The target is an AsnC family transcriptional regulator from Pseudomonadota.

Target sequence: METLDRFDLAILNELQNDGRLSNAELATRVGLSAAPCWRRVKALEESGFITGYRAEINRQKMGLGVLAFVRLDANRNSGDVLHALEEAIRQIPEVISCHYISGTGTFELQVVSRDLHTFSQFAREVLINLPNVKDLHTSFSLGEVKASSALPLGHLQPQPTTATPPRSRP

Starting minibinder: MVEKPEEESERVLEAAYEASKRDPNIIVQVNMFRDENGDLIVIIIITTPEGVLIVVYRIPKPN

Folding the sequences together gives this model.
């Protein structure tokens, strides 16, 4: 877990805003020639700073009009029971994200569905029947105010020292 | 044909959900759990500035 320099951070910022940049475009934006830029991207991928690239798909255009936030409360009796629940959740394609959360609730799920009727059937037939599920608490998205966004990386920028020029060349 | 109890309640839920998209002061939540007899209890909570409407229905266990 290597120290990221200013070029690495610039690459991460550019790619997290547009993952379809060609290497040539990326190199130009961050102030590198093509070969060093490519090597840095490869190193970021291999070291795990970049975990992947994915298209973002418009769920409404795909007919998935309902997004539900489901808090799934489970009994906290043992780690083996929680693990079984986690494995079961991983197998459910309608659950597009799941976090084990602090507090009395156990899991926060995001669930997509075609319509409200389909969601209601899914909750009654699948979610409530998962291992060790006690309660479901559901709220529905009424609109996406902010999409999943780029990570704020400003805390990793080096601070100028007293003798250092305030700006380095890309 | 006898309408299942969830069908009437789901129409209320759908109407409230559609209203909540137009009026942010309308909040719709759905809770569910199984009771001691194994019956599924579904609670629809509709909160407005004027008050709270609670619609409850029960689905008997399959046996």
């Amino acid at each position: 877990m290597e120290t990221l320099d200013r070029f690495d951070l610039a690459i991460l910022n550019e790619l997290q805003n547009d993952g379809r940049l060609s290497n040539a475009e990326l190199a130009t934006r961050v102030g590198l020639s093509a070969a060093p830029c490519w090597r840095r991207v490869k190193a970021l991928e291999e070291s795990g700073f970049i975990t992947g690239y994915r298209a973002e798909i418009n769920r409404q255009k795909m007919g998935l009009g309902v997004l539900a936030f489901v808090r799934l409360d489970a009994n906290r009796n043992s780690g083996d029971v929680l693990h079984a629940l986690e494995e079961a959740i991983r197998q459910i394609p309608e659950v597009i994200s799941c976090h084990y959360i602090s507090g009395t609730g156990t899991f926060e799920l995001q669930v997509v569905s075609r319509d409200l009727h389909t969601f209601s059937q899914f909750a009654r037939e699948v979610l409530i029947n998962l291992p060790n599920v006690k309660d479901l608490h559901t709220s529905f998205s009424l609109g996406e105010v902010k999409a999943s966004s780029a990570l704020p990386l400003g805390h990793l920028q080096p601070q100028p020292t007293t003798a250092t020029p305030p700006r380095s060349r890309p | 044909m006898v309408e299942k109890p969830e069908e009437e309640s789901e129409r209320v839920l759908e109407a409230a959900y559609e209203a909540s998209k137009r009026d942010p002061n309308i909040i719709v939540q759905v809770n569910m759990f199984r009771d001691e007899n194994g019956d599924l209890i579904v609670i629809i909570i509709i909160t407005t500035p004027e008050g709270v409407l609670i619609v409850v229905y029960r689905i008997p266990k399959p046996n």

All structures and binding outcomes here are computed predictions, and none comes from an experiment.

## Mutant 1

Problem: Binder Asn31, on the second strand, lies against target His137 and hydrogen-bonds to it. What does histidine in place of Asn31 do?

Solution: Predicted binding is stronger, so this mutant becomes the reference, the design to build on and compare against. His31 keeps both interactions and also packs and hydrogen-bonds with target Asp135. The ring probably spans these neighbors better.

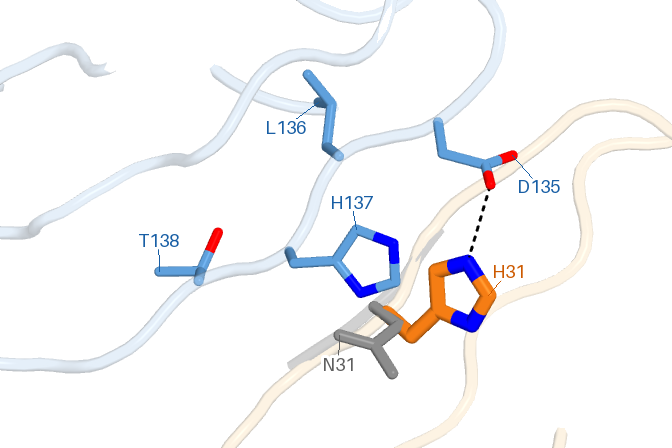
Histidine (orange) in place of Asn31 (gray), with target Asp135, Leu136, His137 and Thr138 in blue. Here and below, any dashes link polar atoms that lie close in one sampled model; the text counts only contacts that most of the models share.

## Mutant 2

Problem: Glu6, on the binder's helix, has no lasting contact with the target. How does methionine in place of Glu6 fare?

Solution: The mutation is expected to help and is kept. Met6 rests against target Arg124, plausibly covering the hydrocarbon part of that side chain. Binder Tyr57 now packs there too, while binder Glu10 gains a hydrogen bond to target Ser120.

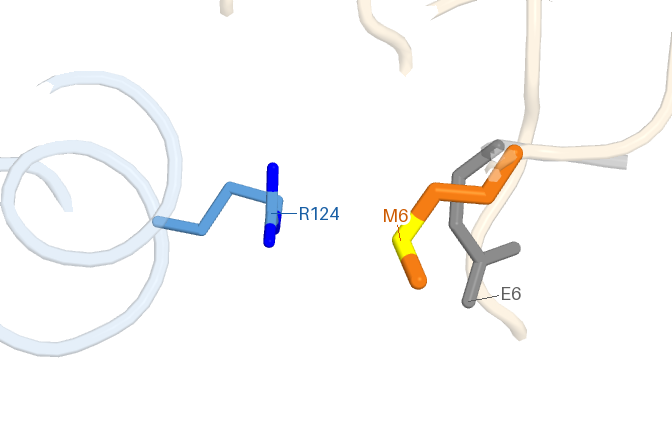
Methionine in place of Glu6, beside target Arg124.

## Mutant 3

Problem: Binder Met32 nestles among target Ala123, Arg124, Ile128 and Leu136, and pairs its backbone with that of Leu136. What follows from phenylalanine in place of Met32?

Solution: It comes out behind in the prediction, and Met32 stays. The backbone pairing survives, but Phe32 misses Ile128, and binder Met6 loses Arg124. A rigid ring seems to fit this pocket less well than a flexible chain.

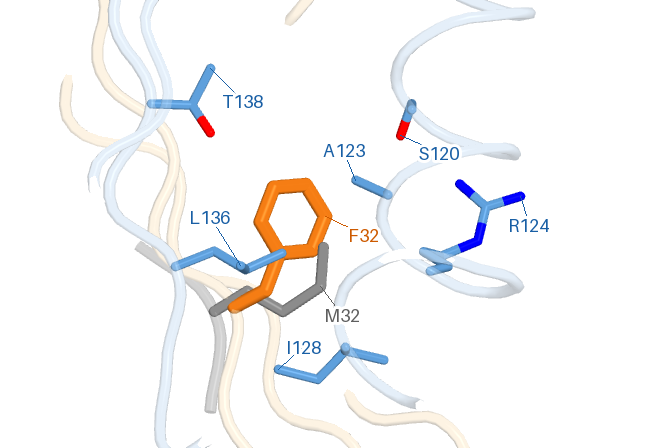
Phenylalanine in place of Met32, among target Ala123, Arg124, Ile128 and Leu136.

## Mutant 4

Problem: Ser20, on the binder's helix, touches Leu142 in a target loop. What is the effect of aspartate in place of Ser20?

Solution: The predicted loss is large, so the reference stands. Asp20 still meets Leu142, while binder Tyr17 loses its contact with target Val66. Holding a charge against a nonpolar side chain is the likely cost.

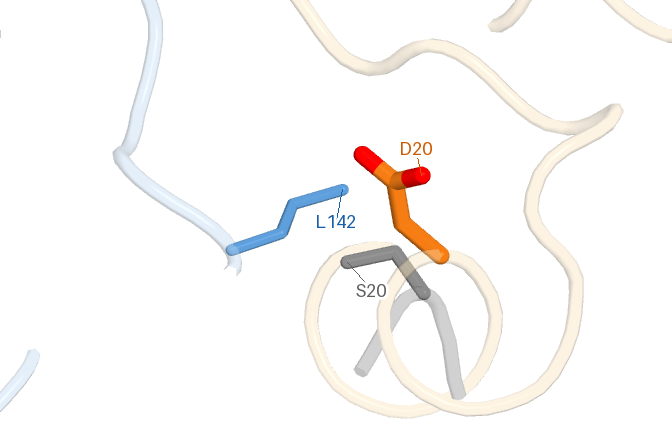
Aspartate in place of Ser20, next to target Leu142.

## Mutant 5

Problem: Binder Arg34, on the second strand, hydrogen-bonds to Asn129 in a target helix. What happens with valine in place of Arg34?

Solution: Predicted binding is much weaker, and Arg34 is retained. Val34 loses the hydrogen bond and only grazes target Ile128, which also slips away from binder Met32 and Leu40. Arginine's long polar reach may secure the nearby packing.

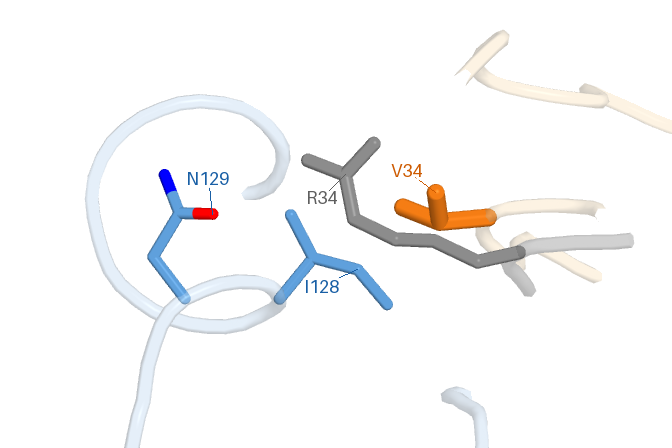
Valine in place of Arg34, with target Ile128 and Asn129.

## Mutant 6

Problem: Binder Lys21 brushes target Leu142, Met32 fills its pocket, and binder Leu40 leans on target Arg124 and Ile128. What comes of combining leucine in place of Lys21, tyrosine in place of Met32 and serine in place of Leu40?

Solution: The combination is expected to hurt greatly and is dropped. The binder cannot be placed reliably, so its contacts are unknown. Crowding the pocket while removing an adjacent nonpolar side chain could be responsible, but no mutation can be singled out.

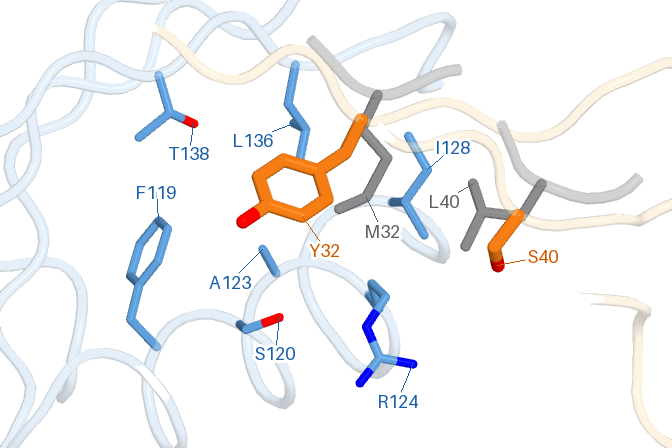
Tyrosine in place of Met32 and serine in place of Leu40, with target Ala123, Arg124, Ile128 and Leu136.

## Mutant 7

Problem: Binder Gln29 makes only glancing contact with Thr138 and Ser139 on the target's strand. How does glutamate in place of Gln29 compare?

Solution: The prediction is essentially level, and Gln29 stays. Glu29 skims the same residues, suggesting that this position is too peripheral for the added charge to matter.

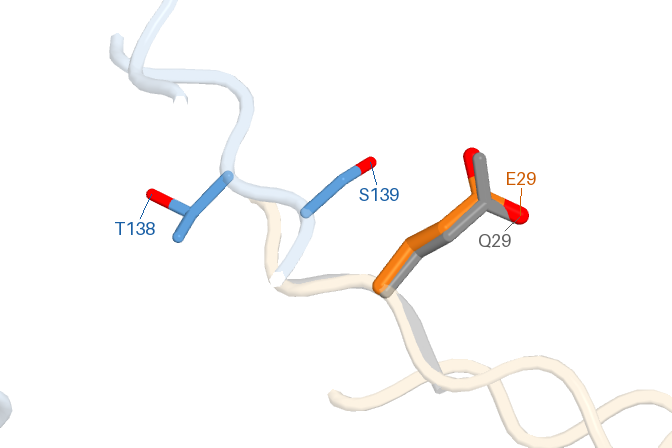
Glutamate in place of Gln29, near target Thr138 and Ser139.

## Mutant 8

Problem: Ile43, on the binder's third strand, makes no consistent target contact. What does aspartate in place of Ile43 bring?

Solution: It brings a predicted gain and joins the reference. Asp43 does not engage the target either, and binder Tyr17 loses touch with target Val66. The contacts do not explain this result.

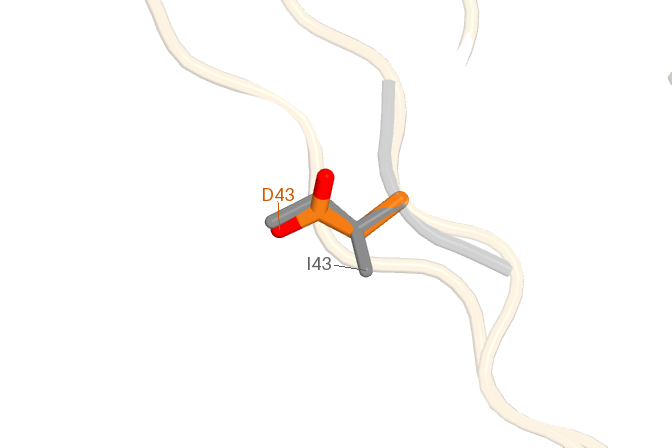
Aspartate in place of Ile43, with no target residue near enough to draw.

## Mutant 9

Problem: Tyr57, on the binder's fourth strand, both packs against target Arg124 and hydrogen-bonds to it. How does aspartate in place of Tyr57 do?

Solution: Predicted binding weakens, so Tyr57 remains. Asp57 has no stable target contact. Although its charge complements arginine, it is probably too short to reach, and it lacks the ring's packing surface.

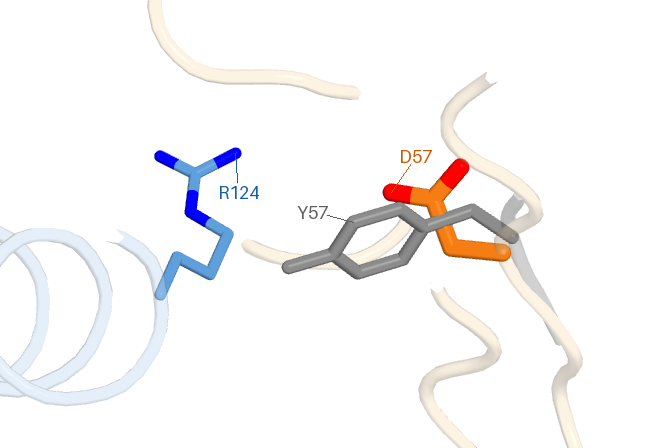
Aspartate in place of Tyr57, with target Arg124.

## Mutant 10

Problem: Binder Tyr17 sits against target Leu116 and Phe140, binder His31 against target Asp135 and His137, and binder Leu40 against target Arg124 and Ile128. What results from leucine in place of Tyr17, valine in place of His31 and glutamate in place of Leu40?

Solution: This mutant falls far behind in the prediction and is set aside. Leu17 keeps both partners, but Val31 loses Asp135. Glu40 trades packing for a salt bridge to Arg124, which loses its salt bridge with binder Glu10 and hydrogen bond with binder Tyr57. The new pairing may merely displace existing ones, though the mutations' effects cannot be separated.

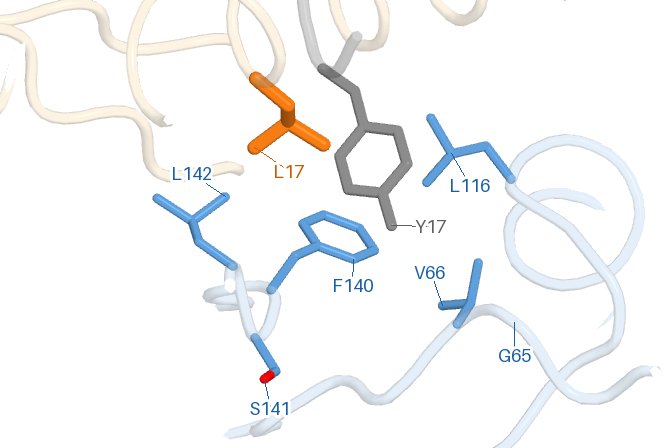
Leucine in place of Tyr17, with target Val66, Leu116, Phe140 and Leu142.

## Mutant 11

Problem: Binder Glu14 touches target Leu116, whereas binder Lys4 and Val56 have no regular target partner. What about leucine in place of Lys4, glutamine in place of Glu14 and arginine in place of Val56?

Solution: Together they come out ahead in the prediction, and all are carried forward. Gln14 still touches Leu116, while Leu4 and Arg56 stay off the interface. A neutral amide may suit the target's leucine better than a charge, but the credit could lie with any of the three.

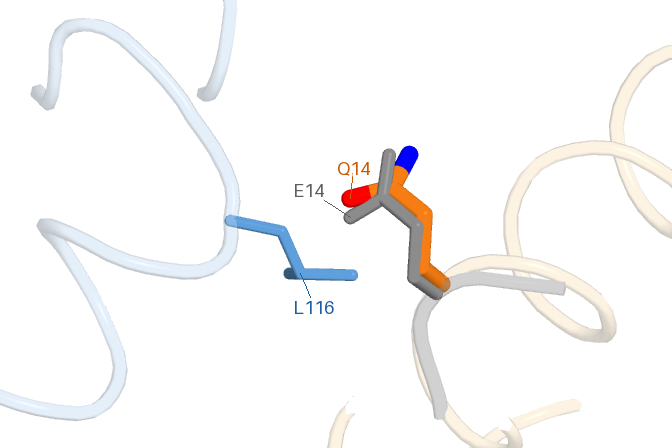
Glutamine in place of Glu14, beside target Leu116.

## Mutant 12

Problem: Binder Ser20 and, faintly, Lys21 meet target Leu142, while binder Met32 sits between the target's helix and strand. What happens with glutamate in place of Ser20, arginine in place of Lys21 and arginine in place of Met32?

Solution: A large predicted loss leaves the reference unchanged. Glu20 now forms a salt bridge with target Lys134, Arg21 has no steady partner, and Arg32 leaves the pocket for target His137. Binder Met6 and Glu10 lose their hold on target Arg124. The binder appears to shift, perhaps to keep the new charges off nonpolar surfaces.

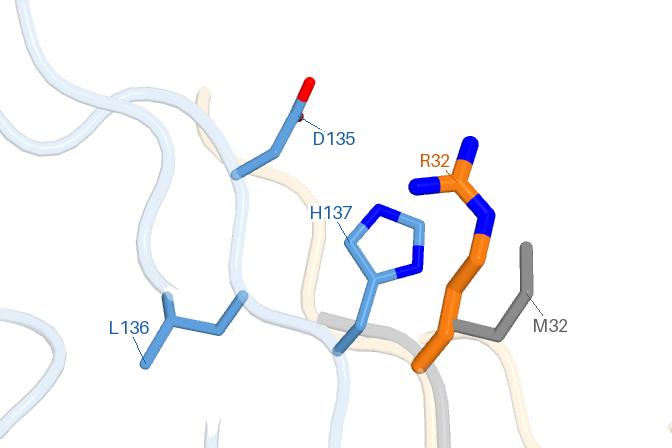
Arginine in place of Met32, with the old binder overlaid on the new pose and target Asp135, Leu136 and His137 shown.

## Mutant 13

Problem: Binder Ser20 lies against target Leu142. How does tyrosine in place of Ser20 fare?

Solution: This mutation is expected to hurt and is not kept. Tyr20 touches Leu142 without gaining another partner, and binder Glu10 switches its hydrogen bond from target His117 to target Ser120. The site may have little room for a ring.

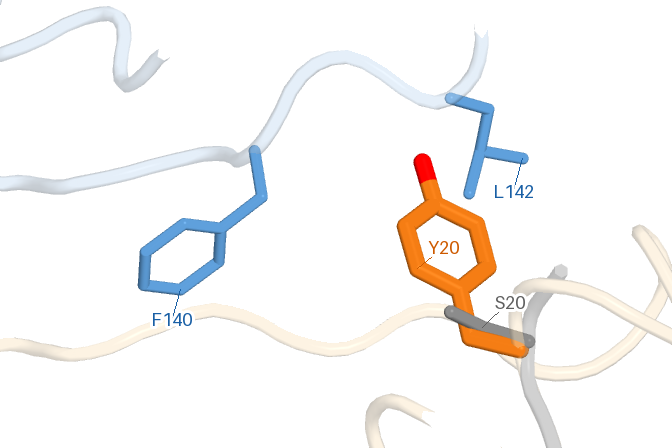
Tyrosine in place of Ser20, near target Phe140 and Leu142.

## Mutant 14

Problem: Leu40, on the binder's third strand, contacts target Arg124 and Ile128. What does phenylalanine in place of Leu40 do?

Solution: Predicted binding is weaker, so leucine stays. Phe40 keeps both contacts, but binder Met32 loses those same partners, and binder Ser20 loses target Leu142. The larger ring probably crowds the methionine.

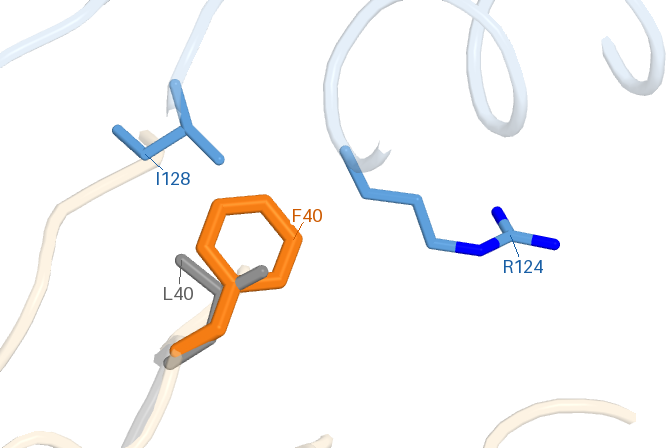
Phenylalanine in place of Leu40, with target Arg124 and Ile128.

## Mutant 15

Problem: Glu10, within the binder's helix, hydrogen-bonds to target His117 and forms a salt bridge with target Arg124. What follows from proline in place of Glu10?

Solution: The result is a predicted loss, and Glu10 is retained. Pro10 makes neither interaction, only brushing His117, and binder Tyr57 also lets go of Arg124. Losing the carboxylate likely matters, and proline may distort the helix as well.

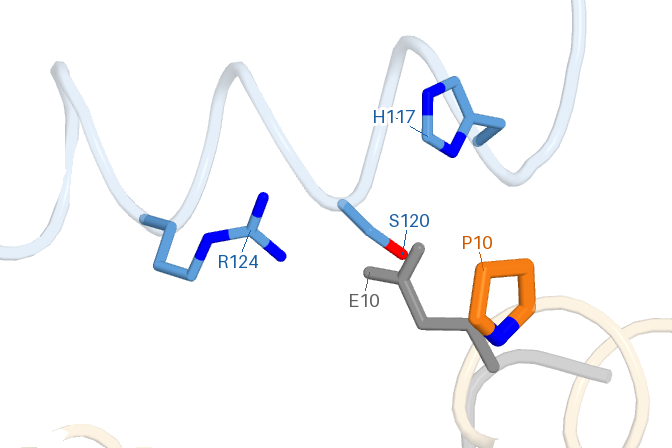
Proline in place of Glu10, with target His117, Ser120 and Arg124.

## Mutant 16

Problem: Binder Phe33, on the second strand, rests on target Asp135. How does tryptophan in place of Phe33 compare?

Solution: Predicted binding hardly changes, and the reference keeps Phe33. Trp33 rests on the same residue, so its extra surface apparently goes unused.

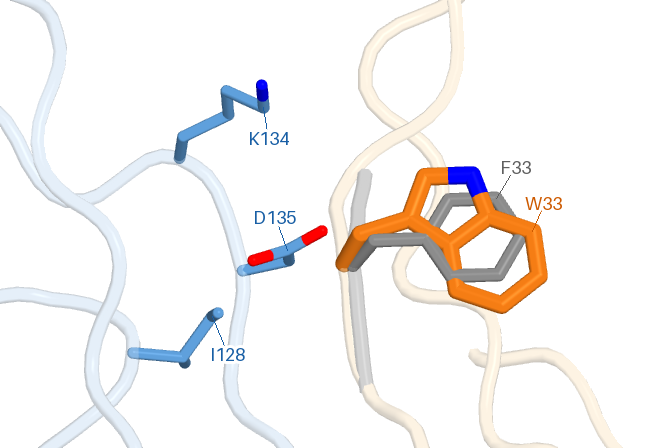
Tryptophan in place of Phe33, with target Ile128, Lys134 and Asp135.

## Mutant 17

Problem: On the binder's helix, Glu18 and Arg22 lack lasting target contacts, while Ser20 meets target Leu142. What comes of aspartate in place of Glu18, alanine in place of Ser20 and lysine in place of Arg22?

Solution: The mutant roughly ties with the reference in the prediction and is not adopted. Ala20 still meets Leu142, and Asp18 and Lys22 remain unengaged. Preserving both charges and a small residue at position 20 probably disturbs little.

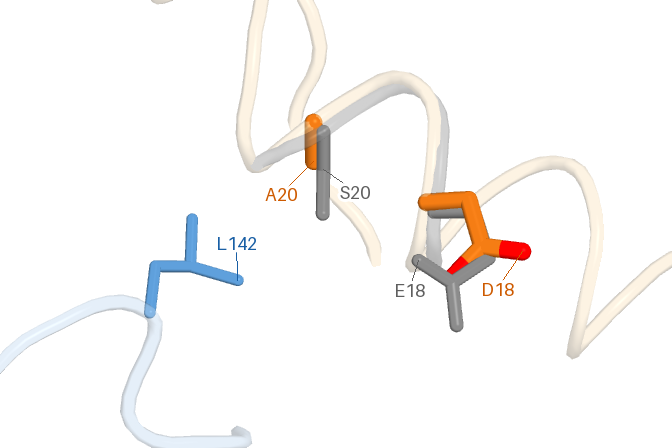
Alanine in place of Ser20 and aspartate in place of Glu18, with target Leu142.

## The resulting design

Mutant 11 is the best overall: MVELPMEESERVLQAAYEASKRDPNIIVQVHMFRDENGDLIVDIIITTPEGVLIVRYRIPKPN

It carries Leu4, Met6, Gln14, His31, Asp43 and Arg56. Its predicted binding is much stronger than the starting design's, and its interface is modelled with confidence.

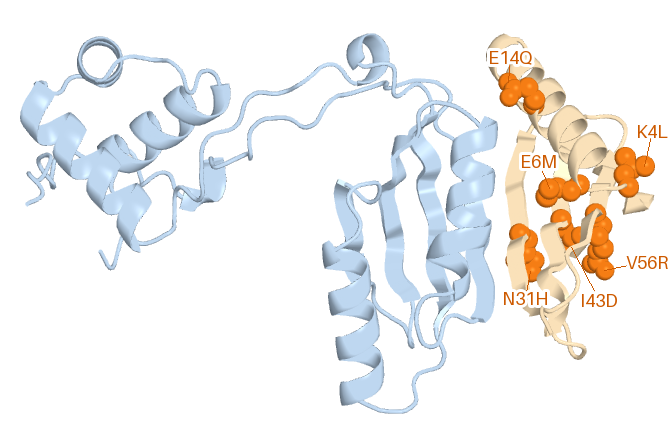
The final complex, with the target pale blue, the binder pale orange and side chains that differ from the start as orange spheres.

The predictions favor a binder that pairs the backbones of its Val30 and Met32 with target Thr138 and Leu136. Along that binder strand, they prefer histidine at 31 against target Asp135 and His137, flexible methionine at 32 in the pocket, and arginine at 34 reaching target Asn129. The hydrogen bonds of binder His31 are absent from the final model, but its packing persists.

Target Arg124 is best surrounded by binder Met6, Met32, Leu40 and Tyr57, with binder Glu10 supplying the opposite charge. Binder Leu13, Gln14 and Tyr17 cover target Leu116, and a small, uncharged residue at binder position 20 suits target Leu142.

The predictions disfavor aromatic rings at binder positions 32 and 40, charge or bulk at 20, proline at 10, and short replacements at 34 and 57. Polar or charged residues at 32 and 40 also look unfavorable, though they appear only alongside other mutations.